The binder covers a largely helical surface on phage tail assembly chaperone G from Macrococcus. Two helical stretches and their adjoining loops present hydrophobic side chains, bordered by glutamates and lysines.

Target sequence: MRKINLITDLEKGTKKEFTSSFTKGSLAMRALKIGKAFEDMPEGVTPDIELIDELADVVAESYNGQFTKEEMLDGIDAPELFEILMEQLQSIFAKKEVSDTTKDFLDKKNK

The starting binder is a nanobody: QVQLQESGGGLVQPGGSLRLSCAASGTTPSLFWMGWYRQAPGKERELVASIFVRYLMKYAESVEGRFTISRDNVKNTLYLQMNSLKPEDTAMYYCRDQIEDSWGQGTQVTVSS

Predicted complex (target, then binder):
């Protein structure tokens, strides 16, 4: 199950966790094209704003209308934005049990 | 199915360095999502470092700042640069393709005085 934590009230510091258990195949195909565009970038080149904006569109759409793209972008601290968007892209391609065995499994083993 | 072969392991003194390589062949994965894992005797296999689509690199806390994961886009090769090695880094190191869930056979790293 994919999840994202967004600040929904900056003054109060309120955060909310949103989850997604279903990603449309058409959206996953668009996510793949975006991933390949990042992969094909030359070394040392900063991704342009249009590609990052397309990534943000896909990530927001993958939560099925629970928030808008702008609400998502405004709910993430700017220095963390690119990393969080890339983690969200990665999560679209994770197998459900791979996510448990790779990320959560390692966390459990570190206790 | 992707086929993975690790190399570059060996015996090194504490504070030394090694560079591991993982050559990938066979079926090309949809996206590049690979990682290095290690397993010390009597311990569970653990994630050391991963790289996704050349921009997202993650490291175990125990190796952050000392290890660097990287890739060669032309040779389809994954690297792990290991600096400031410690005895606790002694383990069998494996590369894994996270998309295909394919593992190499491993390369031994031994850090001993």
């Amino acid at each position: 199950m994919r999840k994202i934590n967004l600040i929904t009230d900056l003054e109060k510091g309120t955060k909310k966790e949103f989850t997604s258990s279903f990603t449309k195949g058409s959206l996953a195909m668009r996510a793949l094209k975006i991933g390949k565009a990042f992969e094909d970038m030359p070394e040392g080149v900063t991704p342009d704003i249009e590609l990052i904006d397309e990534l943000a569109d896909v990530v927001a759409e993958s939560y099925n209308g629970q928030f808008t793209k702008e609400e998502m972008l405004d709910g993430i601290d700017a220095p963390e934005l690119f990393e969080i968007l890339m983690e969200q892209l990665q999560s679209i391609f994770a197998k459900k049990e791979v996510s448990d065995t790779t990320k959560d499994f390692l966390d459990k083993k570190n206790k | 199915q992707v086929q993975l072969q690790e190399s570059g392991g060996g015996l090194v003194q504490p504070g030394g360095s090694l560079r591991l390589s993982c050559a990938a062949s066979g079926t090309t994965p949809s996206l590049f999502w690979m990682g290095w894992y290690r397993q010390a005797p009597g311990k569970e296999r653990e994630l050391v470092a991963s790289i996704f689509v050349r921009y997202l690199m993650k490291y175990a806390e125990s190796v952050e700042g000392r290890f660097t994961i990287s890739r060669d886009n032309v040779k389809n090769t994954l690297y792990l640069q290991m600096n400031s090695l410690k005895p606790e880094d002694t383990a069998m190191y494996y590369c894994r393709d996270q998309i295909e869930d394919s593992w190499g056979q491993g390369t031994q790293v031994t850090v001993s005085s």

Both chains are numbered sequentially, without antibody numbering conventions. All structures and changes in binding are computed, and none is measured. Each variant mutates the incumbent, the best binder design so far, and is compared with it.

## Variant 1

In p.Lys58Ala/p.Arg96Asn, the binder gives up a CDR2 salt bridge to target Glu87 and a CDR3 arginine that grazes target Val98. Predicted affinity falls. Ala58 meets target Phe105, Asn96 has no steady partner, and the pose shifts. Losing the charge pair is a plausible cause.

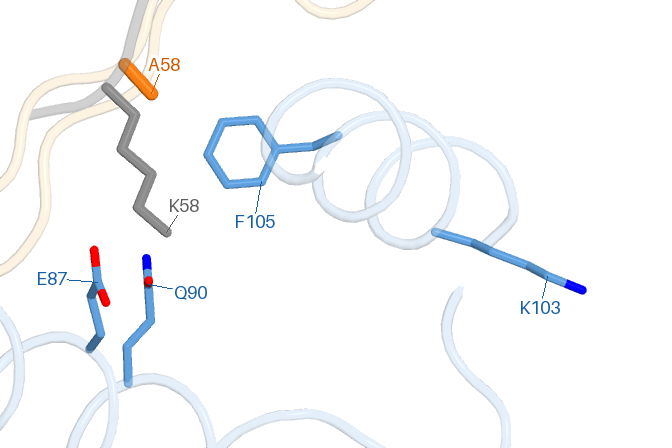
The p.Lys58Ala site near target Glu87 and Phe105, with the old side chain gray, the new one orange and target residues blue. Dashes in these pictures mark polar contacts in a single prediction; only those that persist from model to model count as bonds in the text.

## Variant 2

The mutations p.Phe52Tyr/p.Arg54Tyr/p.Arg96Ser revisit Arg96 and alter two CDR2 residues. Phe52 rests on target Met86, Leu89 and Gln90, while Arg54 pairs with target Glu43 and hydrogen-bonds to the backbone of Met41 and Pro42. The variant scores far below the incumbent. No reliable pose emerges, perhaps because tyrosine cannot reproduce arginine's charge and multiple hydrogen bonds.

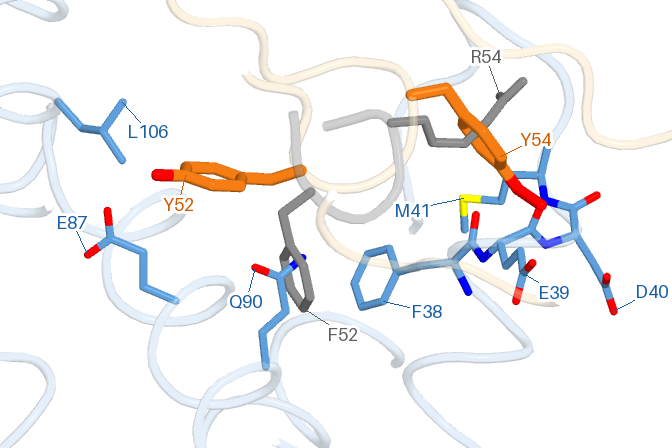
The p.Arg54Tyr/p.Phe52Tyr sites with target Phe38, Glu39, Met41 and Gln90.

## Variant 3

With p.Trp33Tyr/p.Phe52Ile, Phe52 changes alongside the CDR1 tryptophan that lies against target Gln90 and Ala94. Predicted affinity decreases sharply, and the binder's placement becomes uncertain. Shrinking two neighboring aromatics probably leaves the helix poorly covered.

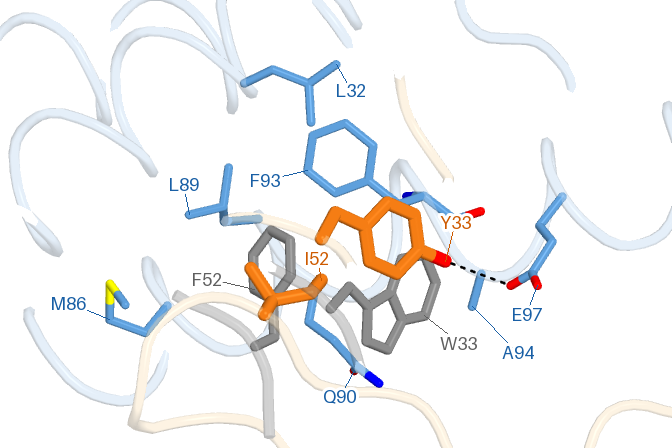
The p.Phe52Ile/p.Trp33Tyr sites with target Met86, Leu89, Gln90 and Ala94.

## Variant 4

Here p.Arg54Gly/p.Tyr55Asn/p.Lys58Met replaces both charged CDR2 residues and the tyrosine nestled among target Phe38, Pro47, Phe82 and Met86. This is a much poorer predicted binder, with no dependable pose. Two salt bridges and an aromatic ring are removed together, so their contributions cannot be separated.

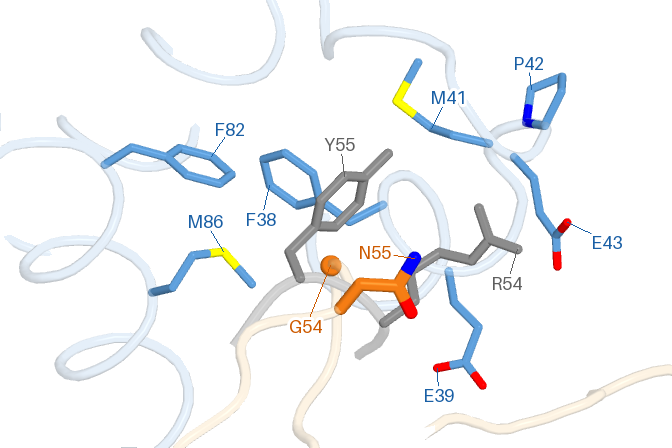
The p.Tyr55Asn/p.Arg54Gly sites, overlaid on the incumbent's pose, with target Phe38, Glu43, Phe82 and Met86.

## Variant 5

Of the residues changed in p.Pro29Asp/p.Val53Ala/p.Glu100Ala, only Val53 has steady contacts, with target Phe38, Glu39 and Met86. Predicted affinity rises, and all three mutations are carried forward.

Ala53 only brushes those residues and target Gly35, Asp29 just reaches target Lys36, and Ala100 stays free. The pose shifts, with binder Phe32 taking over from Leu31 against target Leu32 and Gly35. A smaller residue 53 may let the binder settle differently, although no mutation is tested alone.

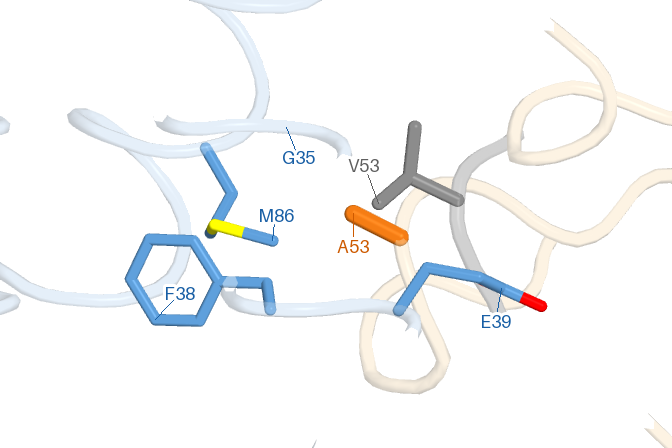
The p.Val53Ala site with target Gly35, Phe38, Glu39 and Met86.

## Variant 6

By now Phe52 also reaches target Phe93, and Arg54 hydrogen-bonds to the backbone of target Glu39 and Met41. With p.Phe52Leu/p.Arg54Val, predicted affinity drops steeply. No convincing complex forms in the model. Leucine lacks the ring's broad face and valine has no side-chain hydrogen-bond donors, so either could be responsible.

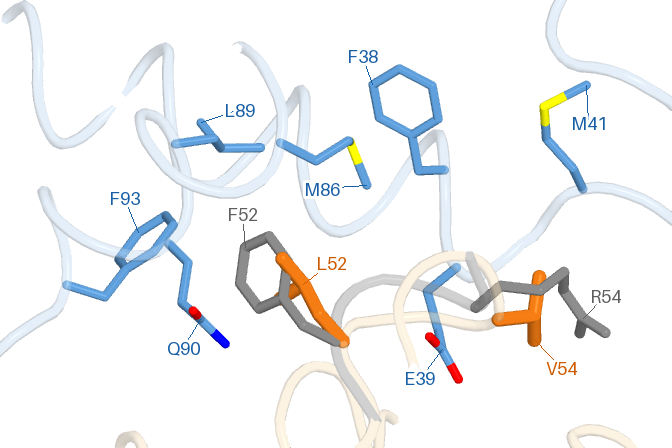
The p.Phe52Leu/p.Arg54Val sites, overlaid on the incumbent's pose, with target Glu39, Met41, Leu89 and Phe93.

## Variant 7

The pair p.Leu31Val/p.Ala53Gly trims two lightly engaged residues: Leu31 skims target Glu39, and Ala53 sits by target Gly35, Phe38, Glu39 and Met86. The result scores far below the incumbent and lacks a trustworthy pose. Such faint contacts hardly explain this, though glycine may loosen CDR2.

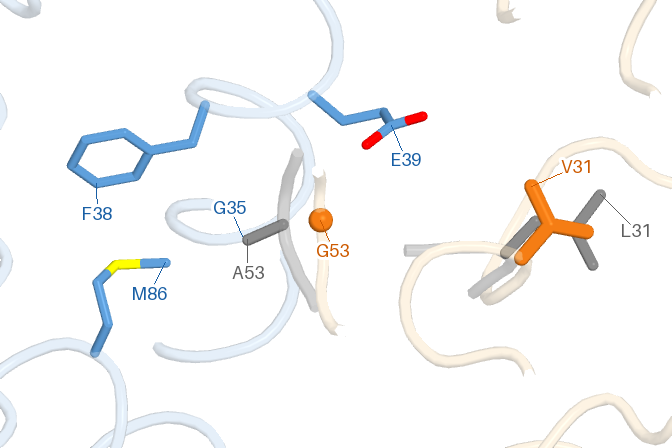
The p.Ala53Gly/p.Leu31Val sites with target Gly35, Phe38, Glu39 and Met86.

## Variant 8

Neither residue altered by p.Met57Ile/p.Gln98Glu touches the target steadily. Predicted affinity increases, making this the new incumbent.

The replacements also lack steady contacts. Elsewhere, binder Ser30 gains a hydrogen bond to target Asp40 and Arg54 settles against target Met41, while Lys58 loses a hydrogen bond to target Gln90. The benefit is presumably indirect, perhaps through loop shape.

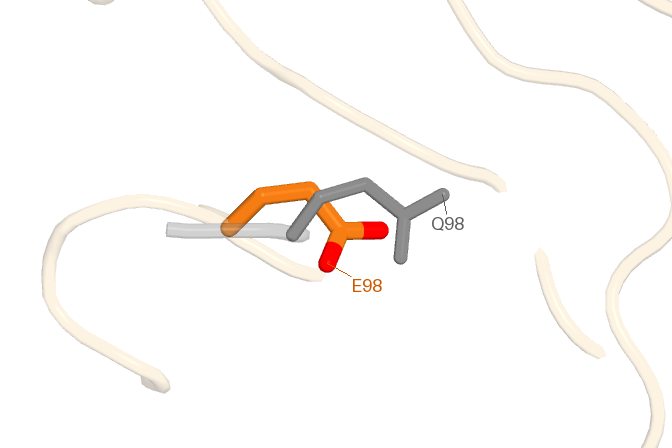
The p.Gln98Glu site, with no target residue close enough to draw.

## Variant 9

In p.Leu31Trp/p.Tyr55Phe/p.Leu56Met, Leu31 is the residue skimming target Glu39, and Leu56 lies on target Met86, Glu87 and Gln90. Tyr55 occupies its hydrophobic pocket and hydrogen-bonds to the backbone of target Val45. The variant is a poorer predicted binder.

All three replacements keep the same packing partners, but Phe55 cannot make the Val45 bond. The missing hydroxyl may matter, as may hydrogen bonds lost by binder Ser30 and Arg54.

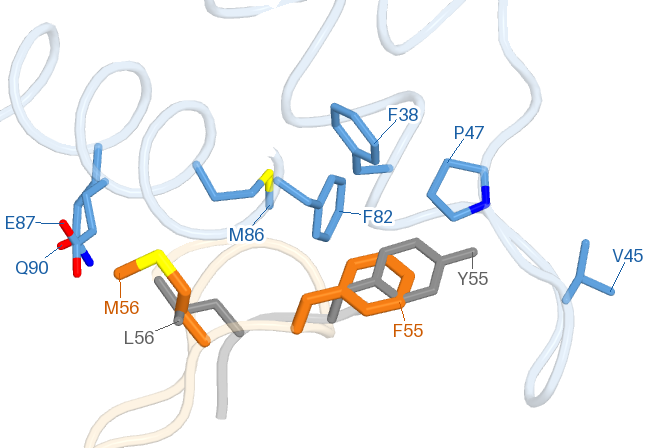
The p.Tyr55Phe/p.Leu56Met sites with target Phe38, Val45, Pro47, Met86 and Glu87.

## Variant 10

The combination p.Leu31Val/p.Phe52His/p.Arg54Trp changes the marginal Leu31, the ring beside target Leu89 and Phe93, and the arginine bonded to target Glu39 and Met41. Predicted affinity falls a long way, and the pose is unresolved. Histidine is probably too polar for this patch, and tryptophan offers fewer donors than arginine.

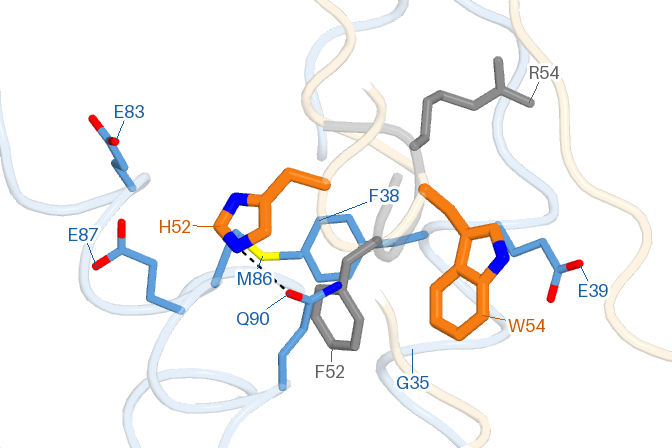
The p.Arg54Trp/p.Phe52His sites with target Phe38, Glu39, Met86 and Gln90.

## Variant 11

In p.Phe52His/p.Asp101Phe, the same histidine accompanies replacement of a CDR3 aspartate that touches target Lys95. This variant scores far below the incumbent, again without a reliable pose. Leaving Arg54 intact is evidently insufficient, though either mutation could do the damage.

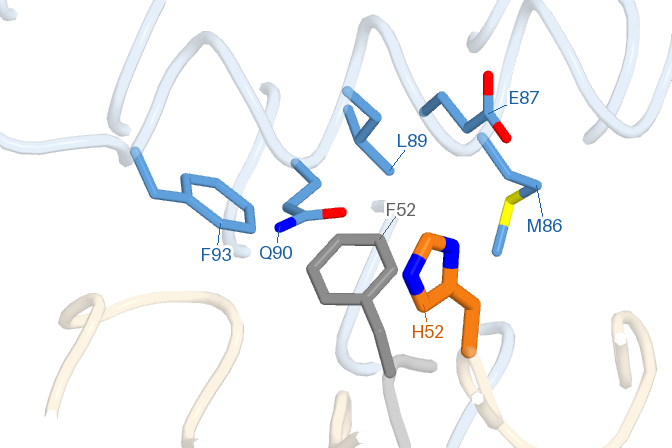
The p.Phe52His site with target Met86, Leu89, Gln90 and Phe93.

## Variant 12

The set p.Leu31Gln/p.Phe32Lys/p.Ala53Lys alters two light contacts and binder Phe32, which spreads over target Leu32, Gly35, Lys36, Glu39 and Phe93. Predicted affinity decreases greatly. The binder has no well-defined position, plausibly because two long, charged side chains now face a close, partly hydrophobic surface.

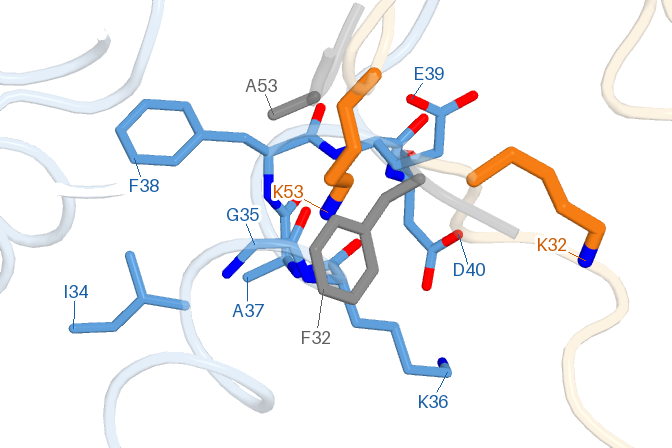
The p.Phe32Lys/p.Ala53Lys sites, overlaid on the incumbent's pose, with target Gly35, Lys36, Phe38 and Glu39.

## Variant 13

The mutations p.Leu56Tyr/p.Asp101Leu replace the leucine on target Met86, Glu87 and Gln90 and the aspartate beside target Lys95. The product is a far poorer predicted binder.

Both new residues keep those partners, but the pose shifts and binder Phe32 leaves target Leu32 and Lys36. Tyrosine's bulk may displace the binder, and leucine cannot complement lysine's charge.

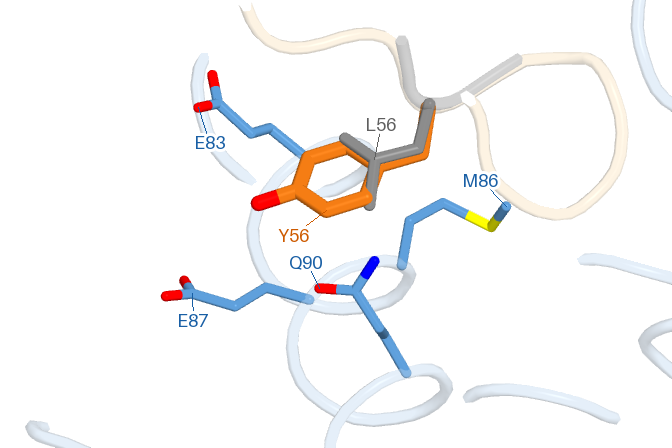
The p.Leu56Tyr site with target Glu83, Met86, Glu87 and Gln90.

## Variant 14

Within CDR1, p.Thr28Ser/p.Leu31Arg changes a threonine with no steady partner and the leucine grazing target Glu39. The variant scores above the incumbent and replaces it.

Ser28 remains free, Arg31 only skims Glu39, and binder Ser30 loses its bond to target Asp40. The contacts do not explain the gain. Longer-range attraction to this acidic edge is possible, but Arg31 forms no salt bridge.

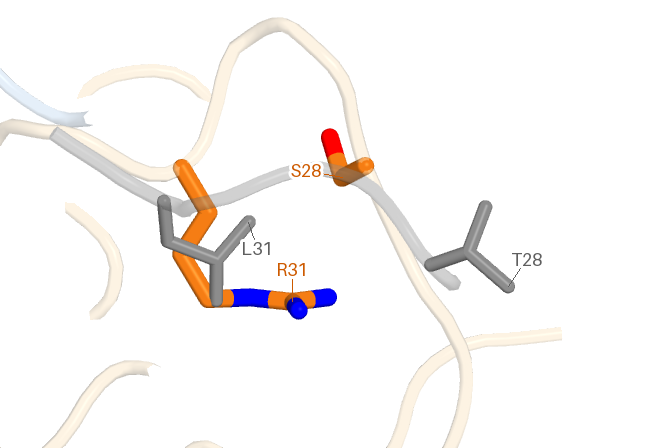
The p.Leu31Arg/p.Thr28Ser sites, with no target residue near enough to draw.

## Variant 15

Two aspartates change in p.Asp29Trp/p.Asp101Glu: Asp29 rests against target Lys36, and Asp101 now forms a salt bridge with target Lys95. Predicted affinity falls.

Trp29 touches target Leu32 as well as Lys36, but Glu101 loses steady contact. The added packing apparently fails to compensate, and keeping a negative charge does not guarantee a salt bridge.

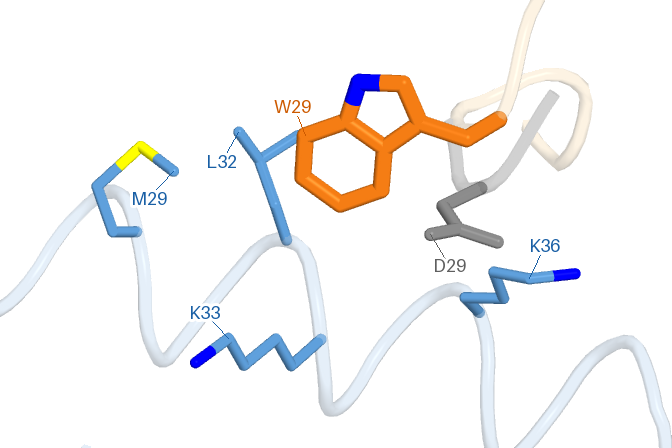
The p.Asp29Trp site with target Met29, Leu32, Lys33 and Lys36.

## Variant 16

With p.Phe32Leu/p.Phe52Tyr/p.Tyr55Met, three binder aromatics change: the two that share target Phe93, and the one in the pocket beside target Pro47. Predicted affinity decreases steeply.

Leu32 of the binder retains only target Gly35, and Tyr52 loses target Phe93. Met55 keeps target Phe38 and Phe82 but loses Met41, Pro47 and the Val45 bond. This widespread loss of packing probably accounts for the result.

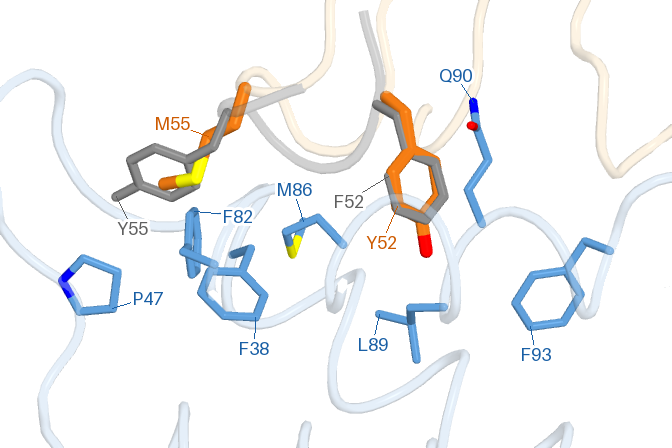
The p.Tyr55Met/p.Phe52Tyr sites with target Phe38, Pro47, Phe82 and Phe93.

## Variant 17

In p.Ser28Thr/p.Asp29Ile/p.Ala53Leu, the free Ser28 reverts, Asp29 beside target Lys36 is replaced, and the lightly touching Ala53 grows. The variant scores far below the incumbent.

Thr28 and Ile29 make no steady contacts. Leu53 presses on target Phe38 and Glu39, while binder Phe52 loses target Met86 and Arg54 loses its Met41 packing and one Glu39 bond. Leucine may act as a wedge, holding its neighbors off the surface.

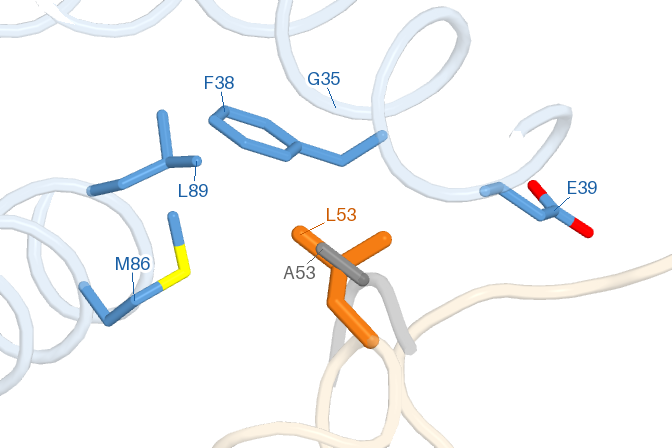
The p.Ala53Leu site with target Gly35, Phe38, Glu39 and Met86.

## The resulting design

Variant 14 is the best overall, a far better predicted binder than the start, with a confidently modelled interface. It carries p.Thr28Ser/p.Pro29Asp/p.Leu31Arg/p.Val53Ala/p.Met57Ile/p.Gln98Glu/p.Glu100Ala.

Final sequence: QVQLQESGGGLVQPGGSLRLSCAASGTSDSRFWMGWYRQAPGKERELVASIFARYLIKYAESVEGRFTISRDNVKNTLYLQMNSLKPEDTAMYYCRDEIADSWGQGTQVTVSS

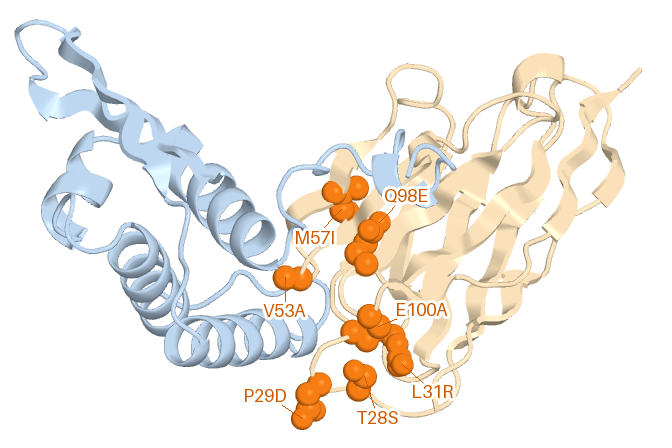
The final complex, with the target pale blue, the binder pale orange and side chains that differ from the start as orange spheres.

## What the predictions favor

Because every variant combines mutations, these preferences are inferences. The predictions favor an aromatic core on the binder: Phe32 over target Gly35 and Phe93, Trp33 by target Gln90 and Ala94, and Phe52 on target Met86, Leu89 and Phe93. Tyr55 supplies both a ring for the target's Phe38 pocket and a hydroxyl for its Val45 backbone. Nearby, alanine suits position 53 and leucine position 56.

Around this core, they favor matched polar partners. Binder Arg54 bonds to the backbone of target Glu39 and Met41, framework Arg71 and Asn73 engage target Glu39, and Lys58 pairs with target Glu87. Binder Asp29 and Asp101 meet target Lys36 and Lys95.

The predictions argue against replacing Phe52 or Arg54, shrinking the aromatics, putting glycine or a bulky residue at 53, or removing those charge pairs. The gains come with changes at peripheral positions and a modest trim at 53, leaving the aromatic core intact.